# Fitting a minibinder to the regulator YhjB

The binder covers a largely helical surface of YhjB, a helix-turn-helix transcriptional regulator from Alphaproteobacteria. This surface mixes nonpolar side chains with charged and polar ones, and extends into the neighboring loops. The binder, a minibinder of 80 residues, meets it mainly with two helices.

Target sequence: MLDQVVESWHHPVELHPVMPKPVAGLTVSQERVALLTERQKDVMRMLADGLINKQIAHRLDISVATVKTHIAAAVRRMRAKNRIHAVAMLIRAEGGC

Starting binder sequence: SPEDEDDDPAAGPEARAMDRLNRRLLRLSNRMLRLHGLSTAVAYEILESIADIMLEGAGESADVVFVRARSFLDRMVAAQ

Co-folded model of the target and the binder:
């Protein structure tokens, strides 16, 4: 039998799949990630997967300079201490379980 | 090396060295976390601690900060 899983602390916006407001379960990390553009999230997800800038650039068909710009903007927008902290916040926000 | 393509030319030498160290540690951390199959929650906590080690190591040589962070990572992975 398939059960619904509730992950209020680390889950994405669908915290209690049936009723609850997603905001009630959002962490600071989820709020910070929500500030990113979709391209910034894509870049940060690949960074979290361990890809280097050149690999990210290749996968997205953009320049390495553009990747660097996206990472810097994402780190700033998330108010992260550094890129490792930004990746940690992304993992928490999107890995909720 | 491809890993080191993200220097800010306006930043001072110490800031650039710290940024390169950030990228190096992230890659090492992800490699080790994947090799040991750690959960997302564990990976988050380890990476957050690595980020703090990096921040607290401002002003120290990159090699010293790397060894400290690597030692932490080794201990955390072994504890899983």
């Amino acid at each position: 039998m398939l059960d619904q899983v509730v992950e209020s602390w680390h889950h994405p916006v669908e915290l209690h799949p049936v009723m609850p407001k997603p905001v009630a379960g959002l962490t600071v990390s989820q709020e910070r990630v929500a500030l990113l553009t979709e391209r910034q999230k894509d870049v940060m997800r690949m960074l979290a997967d361990g890809l280097i800038n050149k690999q990210i650039a290749h996968r997205l068909d953009i320049s390495v300079a553009t990747v660097k710009t996206h990472i810097a903007a994402a780190v700033r927008r998330m108010r992260a201490k550094n890129r490792i902290h930004a990746v940690a916040m992304l993992i928490r926000a999107e890995g909720g379980c | 090396s491809p890993e080191d393509e993200d220097d800010d030319p306006a930043a001072g030498p110490e800031a650039r060295a710290m940024d390169r160290l950030n990228r190096r540690l992230l890659r090492l951390s992800n490699r080790m976390l994947r090799l040991h199959g750690l959960s997302t929650a564990v990976a988050y906590e380890i990476l957050e601690s690595i980020a703090d080690i990096m921040l607290e190591g401002a002003g120290e040589s990159a090699d010293v900060v790397f060894v400290r962070a690597r030692s932490f990572l080794d201990r955390m992975v072994a504890a899983q």

All structures and binding outcomes here are computed, and none is measured in a laboratory. Each trial makes one replacement in the current lead, meaning the best binder so far, beginning with the starting design.

## 1. Glutamine in place of Ile50

Ile50, in the binder's second helix, rests against target Ile84. Glutamine here yields a binder predicted to grip the target less firmly than the current lead, which stays in place.

The variant has no reliably modelled position on the target, so its contacts are unknown. A polar amide is probably a poor partner for the hydrocarbon side chain of target Ile84.

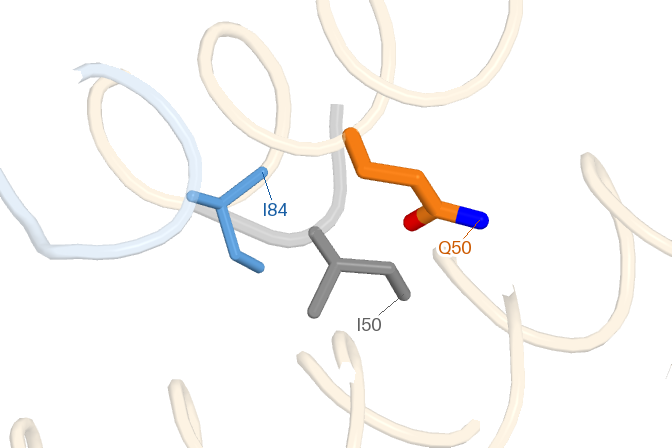
Glutamine (orange) in place of binder Ile50 (gray), with target Ile84 (blue). These views use one predicted model apiece and draw its polar contacts as dashes; some don't hold up in repeat predictions, and the text doesn't count them.

## 2. Phenylalanine in place of Leu25

Leu25, in the binder's first helix, only grazes target Ile84. With phenylalanine, the predicted hold is neither tighter nor looser, and leucine stays.

The ring finds no lasting partner, while contact with target Arg83 passes from binder Asn22 to binder Leu26. Position 25 seems too peripheral for the added bulk to matter.

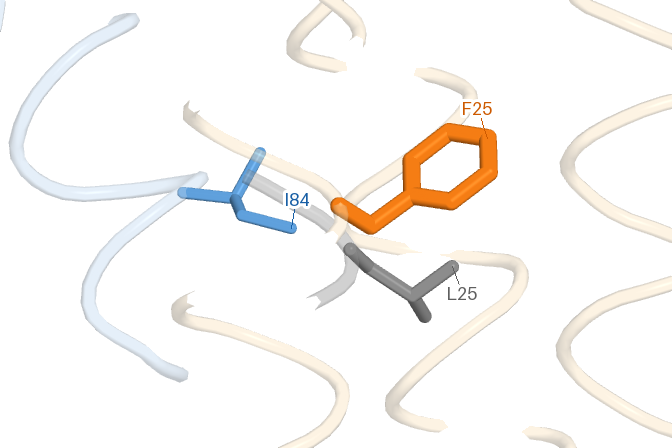
Phenylalanine in place of binder Leu25, with target Ile84.

## 3. Isoleucine in place of Tyr44

The binder's Tyr44, in the second helix, lies against target Ala88 and Arg92. If isoleucine takes its place, the current lead is predicted to be outperformed by a wide margin. The replacement is carried forward.

Ile44 touches target Ile91 and Arg92, and binder Glu48 gains a salt bridge to that arginine. In the first helix, Leu26 picks up target Arg83, Asn22 leaves target Arg83 and Ile84, and Asn30 loses a hydrogen bond to the backbone of target Ala48. A compact, branched side chain plausibly fits beside target Ile91 better than a large ring does, and may leave room for the salt bridge.

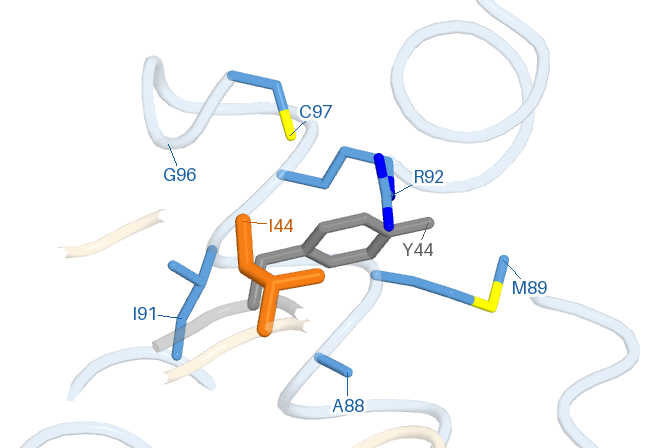
Isoleucine in place of binder Tyr44, with target residues including Ala88, Ile91 and Arg92.

## 4. Glutamate in place of Ala51

Ala51, in the binder's second helix, sits against target Ile84 and His85 and makes a backbone hydrogen bond to target Asn82. The glutamate variant shows far poorer predicted binding, so alanine remains.

No dependable arrangement of the complex emerges. The likely explanation is that a methyl group fits this close approach, whereas glutamate would crowd it and partly bury a charge.

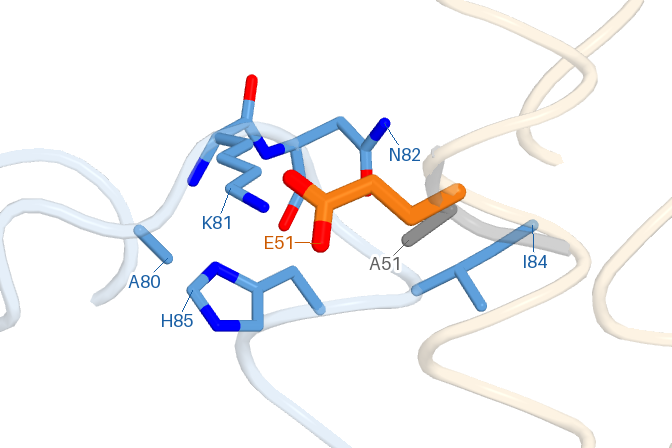
Glutamate in place of binder Ala51, overlaid on the earlier design's pose, with target residues including Asn82, Ile84 and His85.

## 5. Tyrosine in place of Ala41

Binder Ala41, in the second helix, has no stable contact with the target. In the prediction, the tyrosine variant seems to bind less strongly than the current lead, and it is set aside.

Tyrosine finds no steady partner either. In the binder's first helix, Asn22 takes over from Leu26 at target Arg83, while Asn30 moves its hydrogen bond from the backbone of target Leu47 to that of Ala48 and leaves target Gly50. These shifts do not clearly explain the loss.

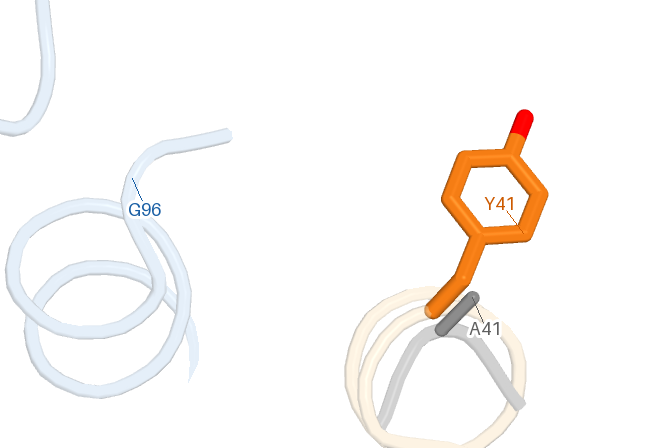
Tyrosine in place of binder Ala41, with target Gly96.

## 6. Valine in place of Met54

Met54, in the binder's second helix, brushes target Asn82 and Ile84. Valine yields a binder expected to grip the target more firmly, and this variant becomes the current lead.

Val54 touches the same pair just as lightly. Elsewhere, binder Asp7 gains a backbone hydrogen bond to target Lys68, and binder Asn22 meets target Arg83. A shorter, less flexible side chain may settle more easily here, although the local contacts do not account for the gain.

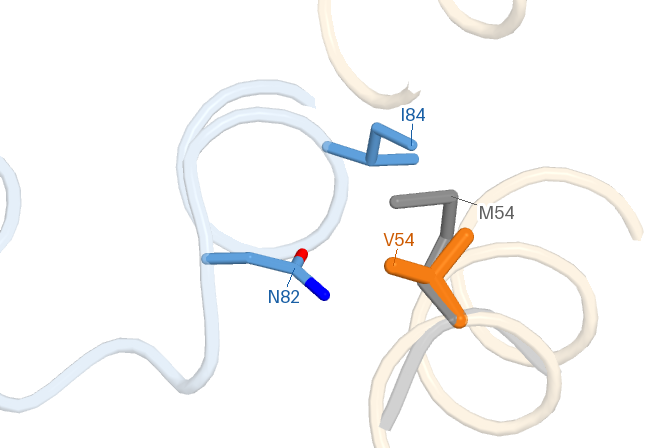
Valine in place of binder Met54, with target Asn82 and Ile84.

## 7. Isoleucine in place of Leu26

Leu26, in the binder's first helix, nestles among target Leu47, Arg83, Ile84 and Val87. Changing it to isoleucine leaves the computed hold about the same, and the current lead keeps leucine.

Ile26 touches target Leu47 and Ala48. Among other shifts, binder Leu25 reaches target Ile84, and binder Arg27 forms a hydrogen bond to the backbone of target Gly50. These neighbors may make up for what the differently branched side chain gives up.

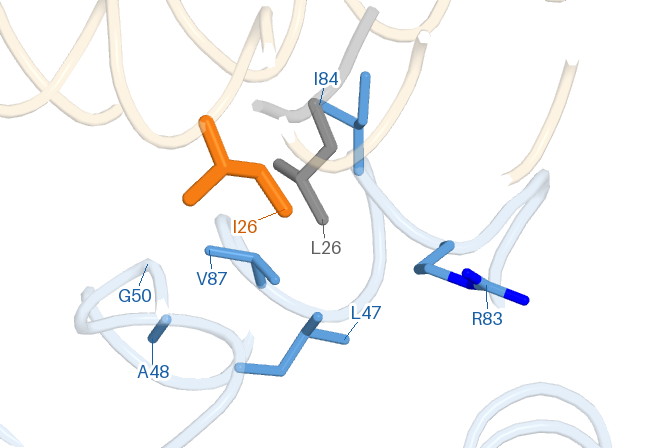
Isoleucine in place of binder Leu26, with target residues including Leu47, Ala48, Arg83, Ile84 and Val87.

## 8. Glycine in place of Ser49

Binder Ser49 lies in the second helix, without a regular partner on the target. If glycine goes in, the current lead is predicted to be matched as a binder, so serine stays.

Glycine also stays clear of the target, and the backbone hydrogen bond between binder Asp7 and target Lys68 disappears. Glycine often destabilizes helices, but no such cost is evident in this outcome.

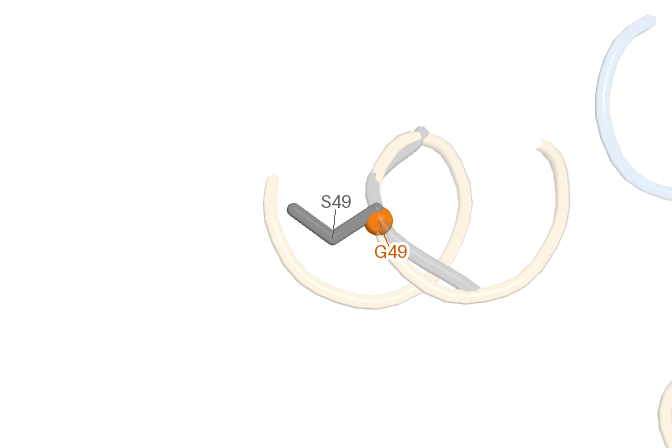
Glycine in place of binder Ser49, with no target residue near enough to draw.

## 9. Aspartate in place of Glu5

Glu5, in the binder's N-terminal loop, skims target Lys54. The aspartate variant shows essentially unchanged predicted binding and is not adopted.

The shorter side chain loses that faint contact, and binder Asp7 again loses its bond to target Lys68. Both interactions probably contribute little.

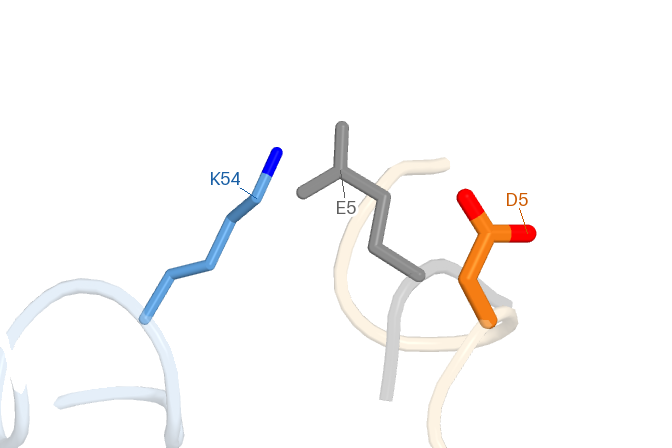
Aspartate in place of binder Glu5, with target Lys54.

## 10. Leucine in place of Asn30

In the current lead, Asn30 of the first helix forms hydrogen bonds to the backbone of target Leu47 and Ala48. As modelled, the leucine variant seems to bind more strongly, and it takes over as the current lead.

Leu30 rests against target Ala48, while binder Asp6 loses contact with target Asn53. Why might giving up hydrogen bonds help? An amide must shed water to form them, so their net benefit can be small, and covering this spot with a nonpolar side chain may be worth more. Leucine also favors a helix more than asparagine does.

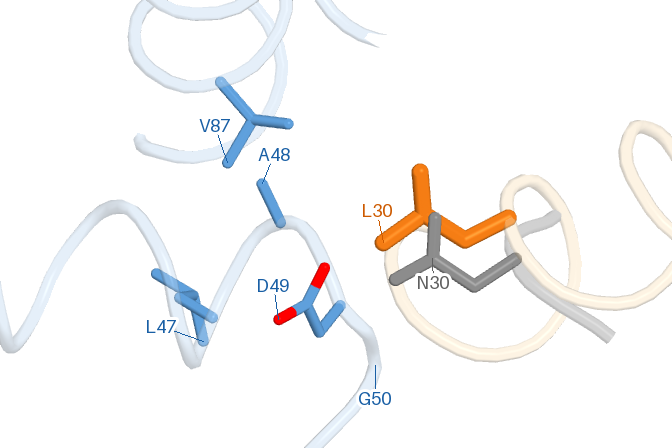
Leucine in place of binder Asn30, with target residues including Leu47, Ala48 and Val87.

## 11. Lysine in place of Arg34

Arg34, in the binder's first helix, lies against target Asp49, forms a salt bridge with it, and donates hydrogen bonds to the backbone of target Ala48 and Asp49. Lysine yields a binder predicted to grip about as firmly as the current lead. Arginine is retained.

Lys34 makes only glancing contact with those two residues. Keeping a positive charge nearby may be enough, or the arginine's bonds may be worth less than they appear.

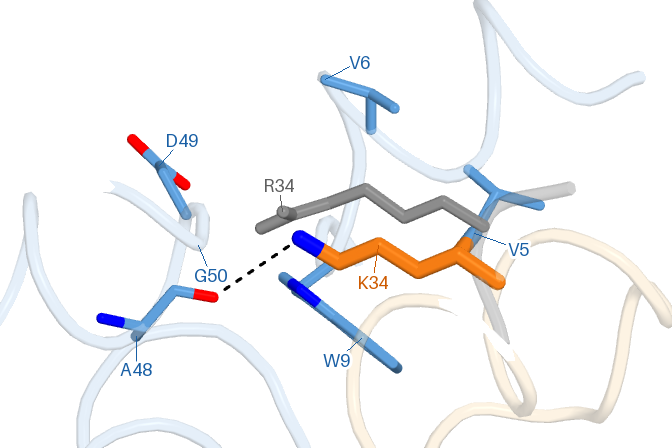
Lysine in place of binder Arg34, with target residues including Ala48, Asp49 and Gly50.

## 12. Arginine in place of Thr40

Thr40, in the binder's second helix, lightly touches target Ile91 and Cys97. With arginine, the modelled hold is neither tighter nor looser, and threonine stays.

Arg40 lies against target Ile91 and Gly95 and forms a hydrogen bond to the backbone of the former. The cost of immobilizing a long, well-hydrated side chain may cancel the benefit.

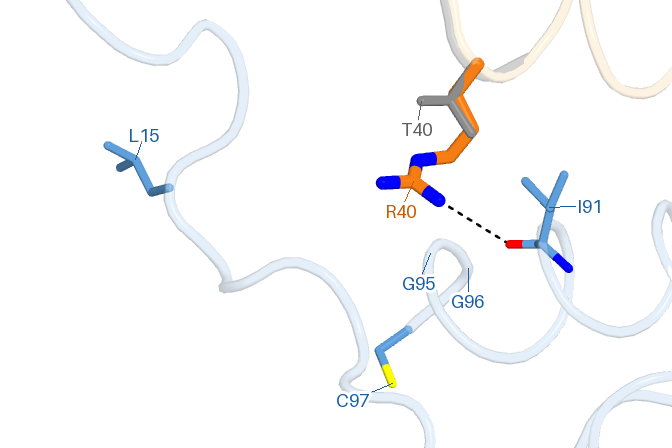
Arginine in place of binder Thr40, with target residues including Ile91, Gly95 and Cys97.

## 13. Glutamine in place of Asp7

Asp7, in the binder's N-terminal loop, now only just reaches target Lys68. If glutamine replaces it, the variant is expected to match the current lead in binding, so aspartate remains.

Gln7 keeps the same marginal contact, which suggests that the negative charge matters little here.

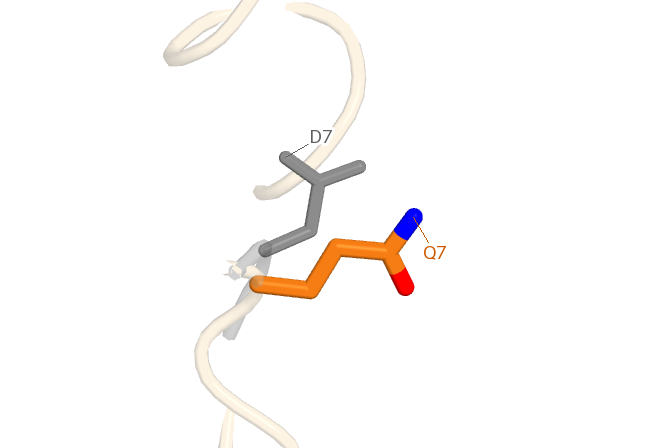
Glutamine in place of binder Asp7, with no target residue near enough to draw.

## 14. Glutamate in place of Asp4

Asp4, in the same binder loop, leans on target Asn53. The glutamate variant shows about the same computed binding and is not carried forward.

Glu4 has no persistent contact with the target, so the contact with target Asn53 appears dispensable.

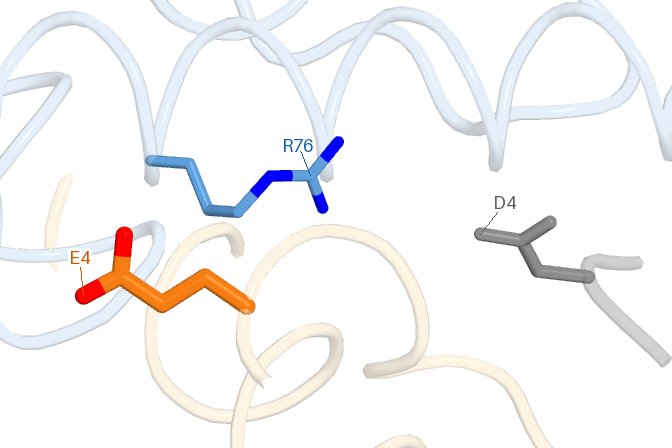
Glutamate in place of binder Asp4, with the old binder overlaid on the new pose and target Arg76 drawn.

## 15. Leucine in place of Ala43

Binder Ala43, in the second helix, makes no consistent contact with the target. The leucine variant seems, by prediction, to bind about as strongly as the current lead, which keeps alanine.

Leu43 grazes target Ile91, while binder Arg34 no longer lies closely against target Asp49. The new nonpolar contact is probably too slight to help.

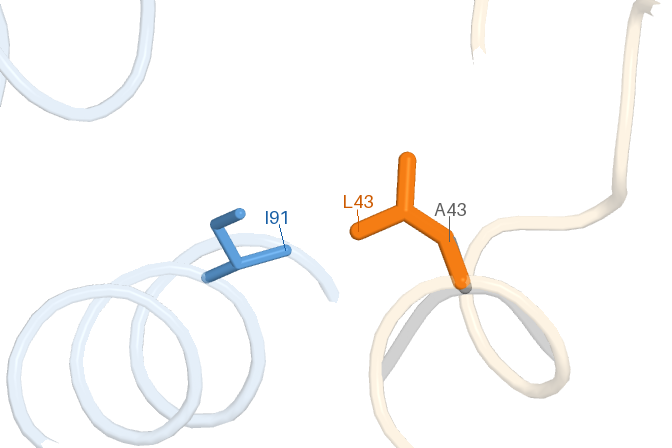
Leucine in place of binder Ala43, with target Ile91.

## 16. Glutamine in place of Asn22

Asn22, in the binder's first helix, rests on target Arg83. Glutamine yields a binder predicted to grip just about as firmly, and asparagine stays.

Gln22 rests on the same arginine, so either length of amide side chain apparently serves.

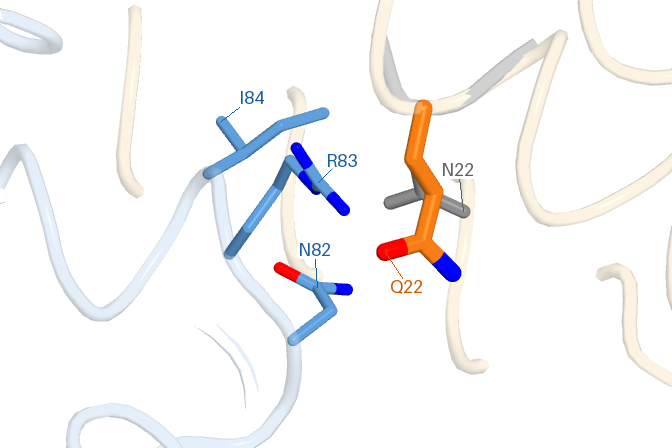
Glutamine in place of binder Asn22, with target Asn82, Arg83 and Ile84.

## What this target wants from a binder

The best design overall carries isoleucine in place of Tyr44, valine in place of Met54 and leucine in place of Asn30. It is predicted to bind far better than the starting design, and its interface is modelled with confidence.

Final binder sequence: SPEDEDDDPAAGPEARAMDRLNRRLLRLSLRMLRLHGLSTAVAIEILESIADIVLEGAGESADVVFVRARSFLDRMVAAQ

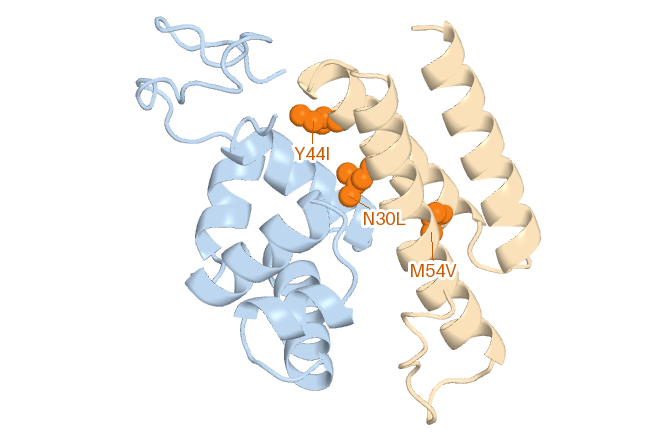
The whole final complex, with the target in pale blue, the binder in pale orange and side chains that differ from the start as orange spheres.

The predictions favor a nonpolar face on the binder's second helix, laid along the target helix that bears Ile84, Ala88 and Ile91. Binder Ile44, Leu47, Ile50 and Ala51 form this face. Isoleucine does far better than tyrosine at position 44, position 50 prefers isoleucine to a polar amide, and position 51 appears to need a small, uncharged residue. Nearby, at position 54, valine is favored over methionine.

On the binder's first helix, the predictions favor aliphatic side chains facing target Leu47 and Ala48: leucine or isoleucine at position 26, and leucine at position 30. Salt bridges border the modelled interface, joining binder Arg34, Glu48 and Asp52 to target Asp49, Arg92 and Lys81, respectively. Lysine serves about as well at position 34, while binder Leu47, Glu48 and Asp52 are untested.

The replacements to avoid, by these predictions, are glutamate at binder position 51, glutamine at 50 and tyrosine at 41. The changes tried in the N-terminal loop and the added contacts at positions 40 and 43 make little difference, so the priority appears to be a close nonpolar fit along the two helices.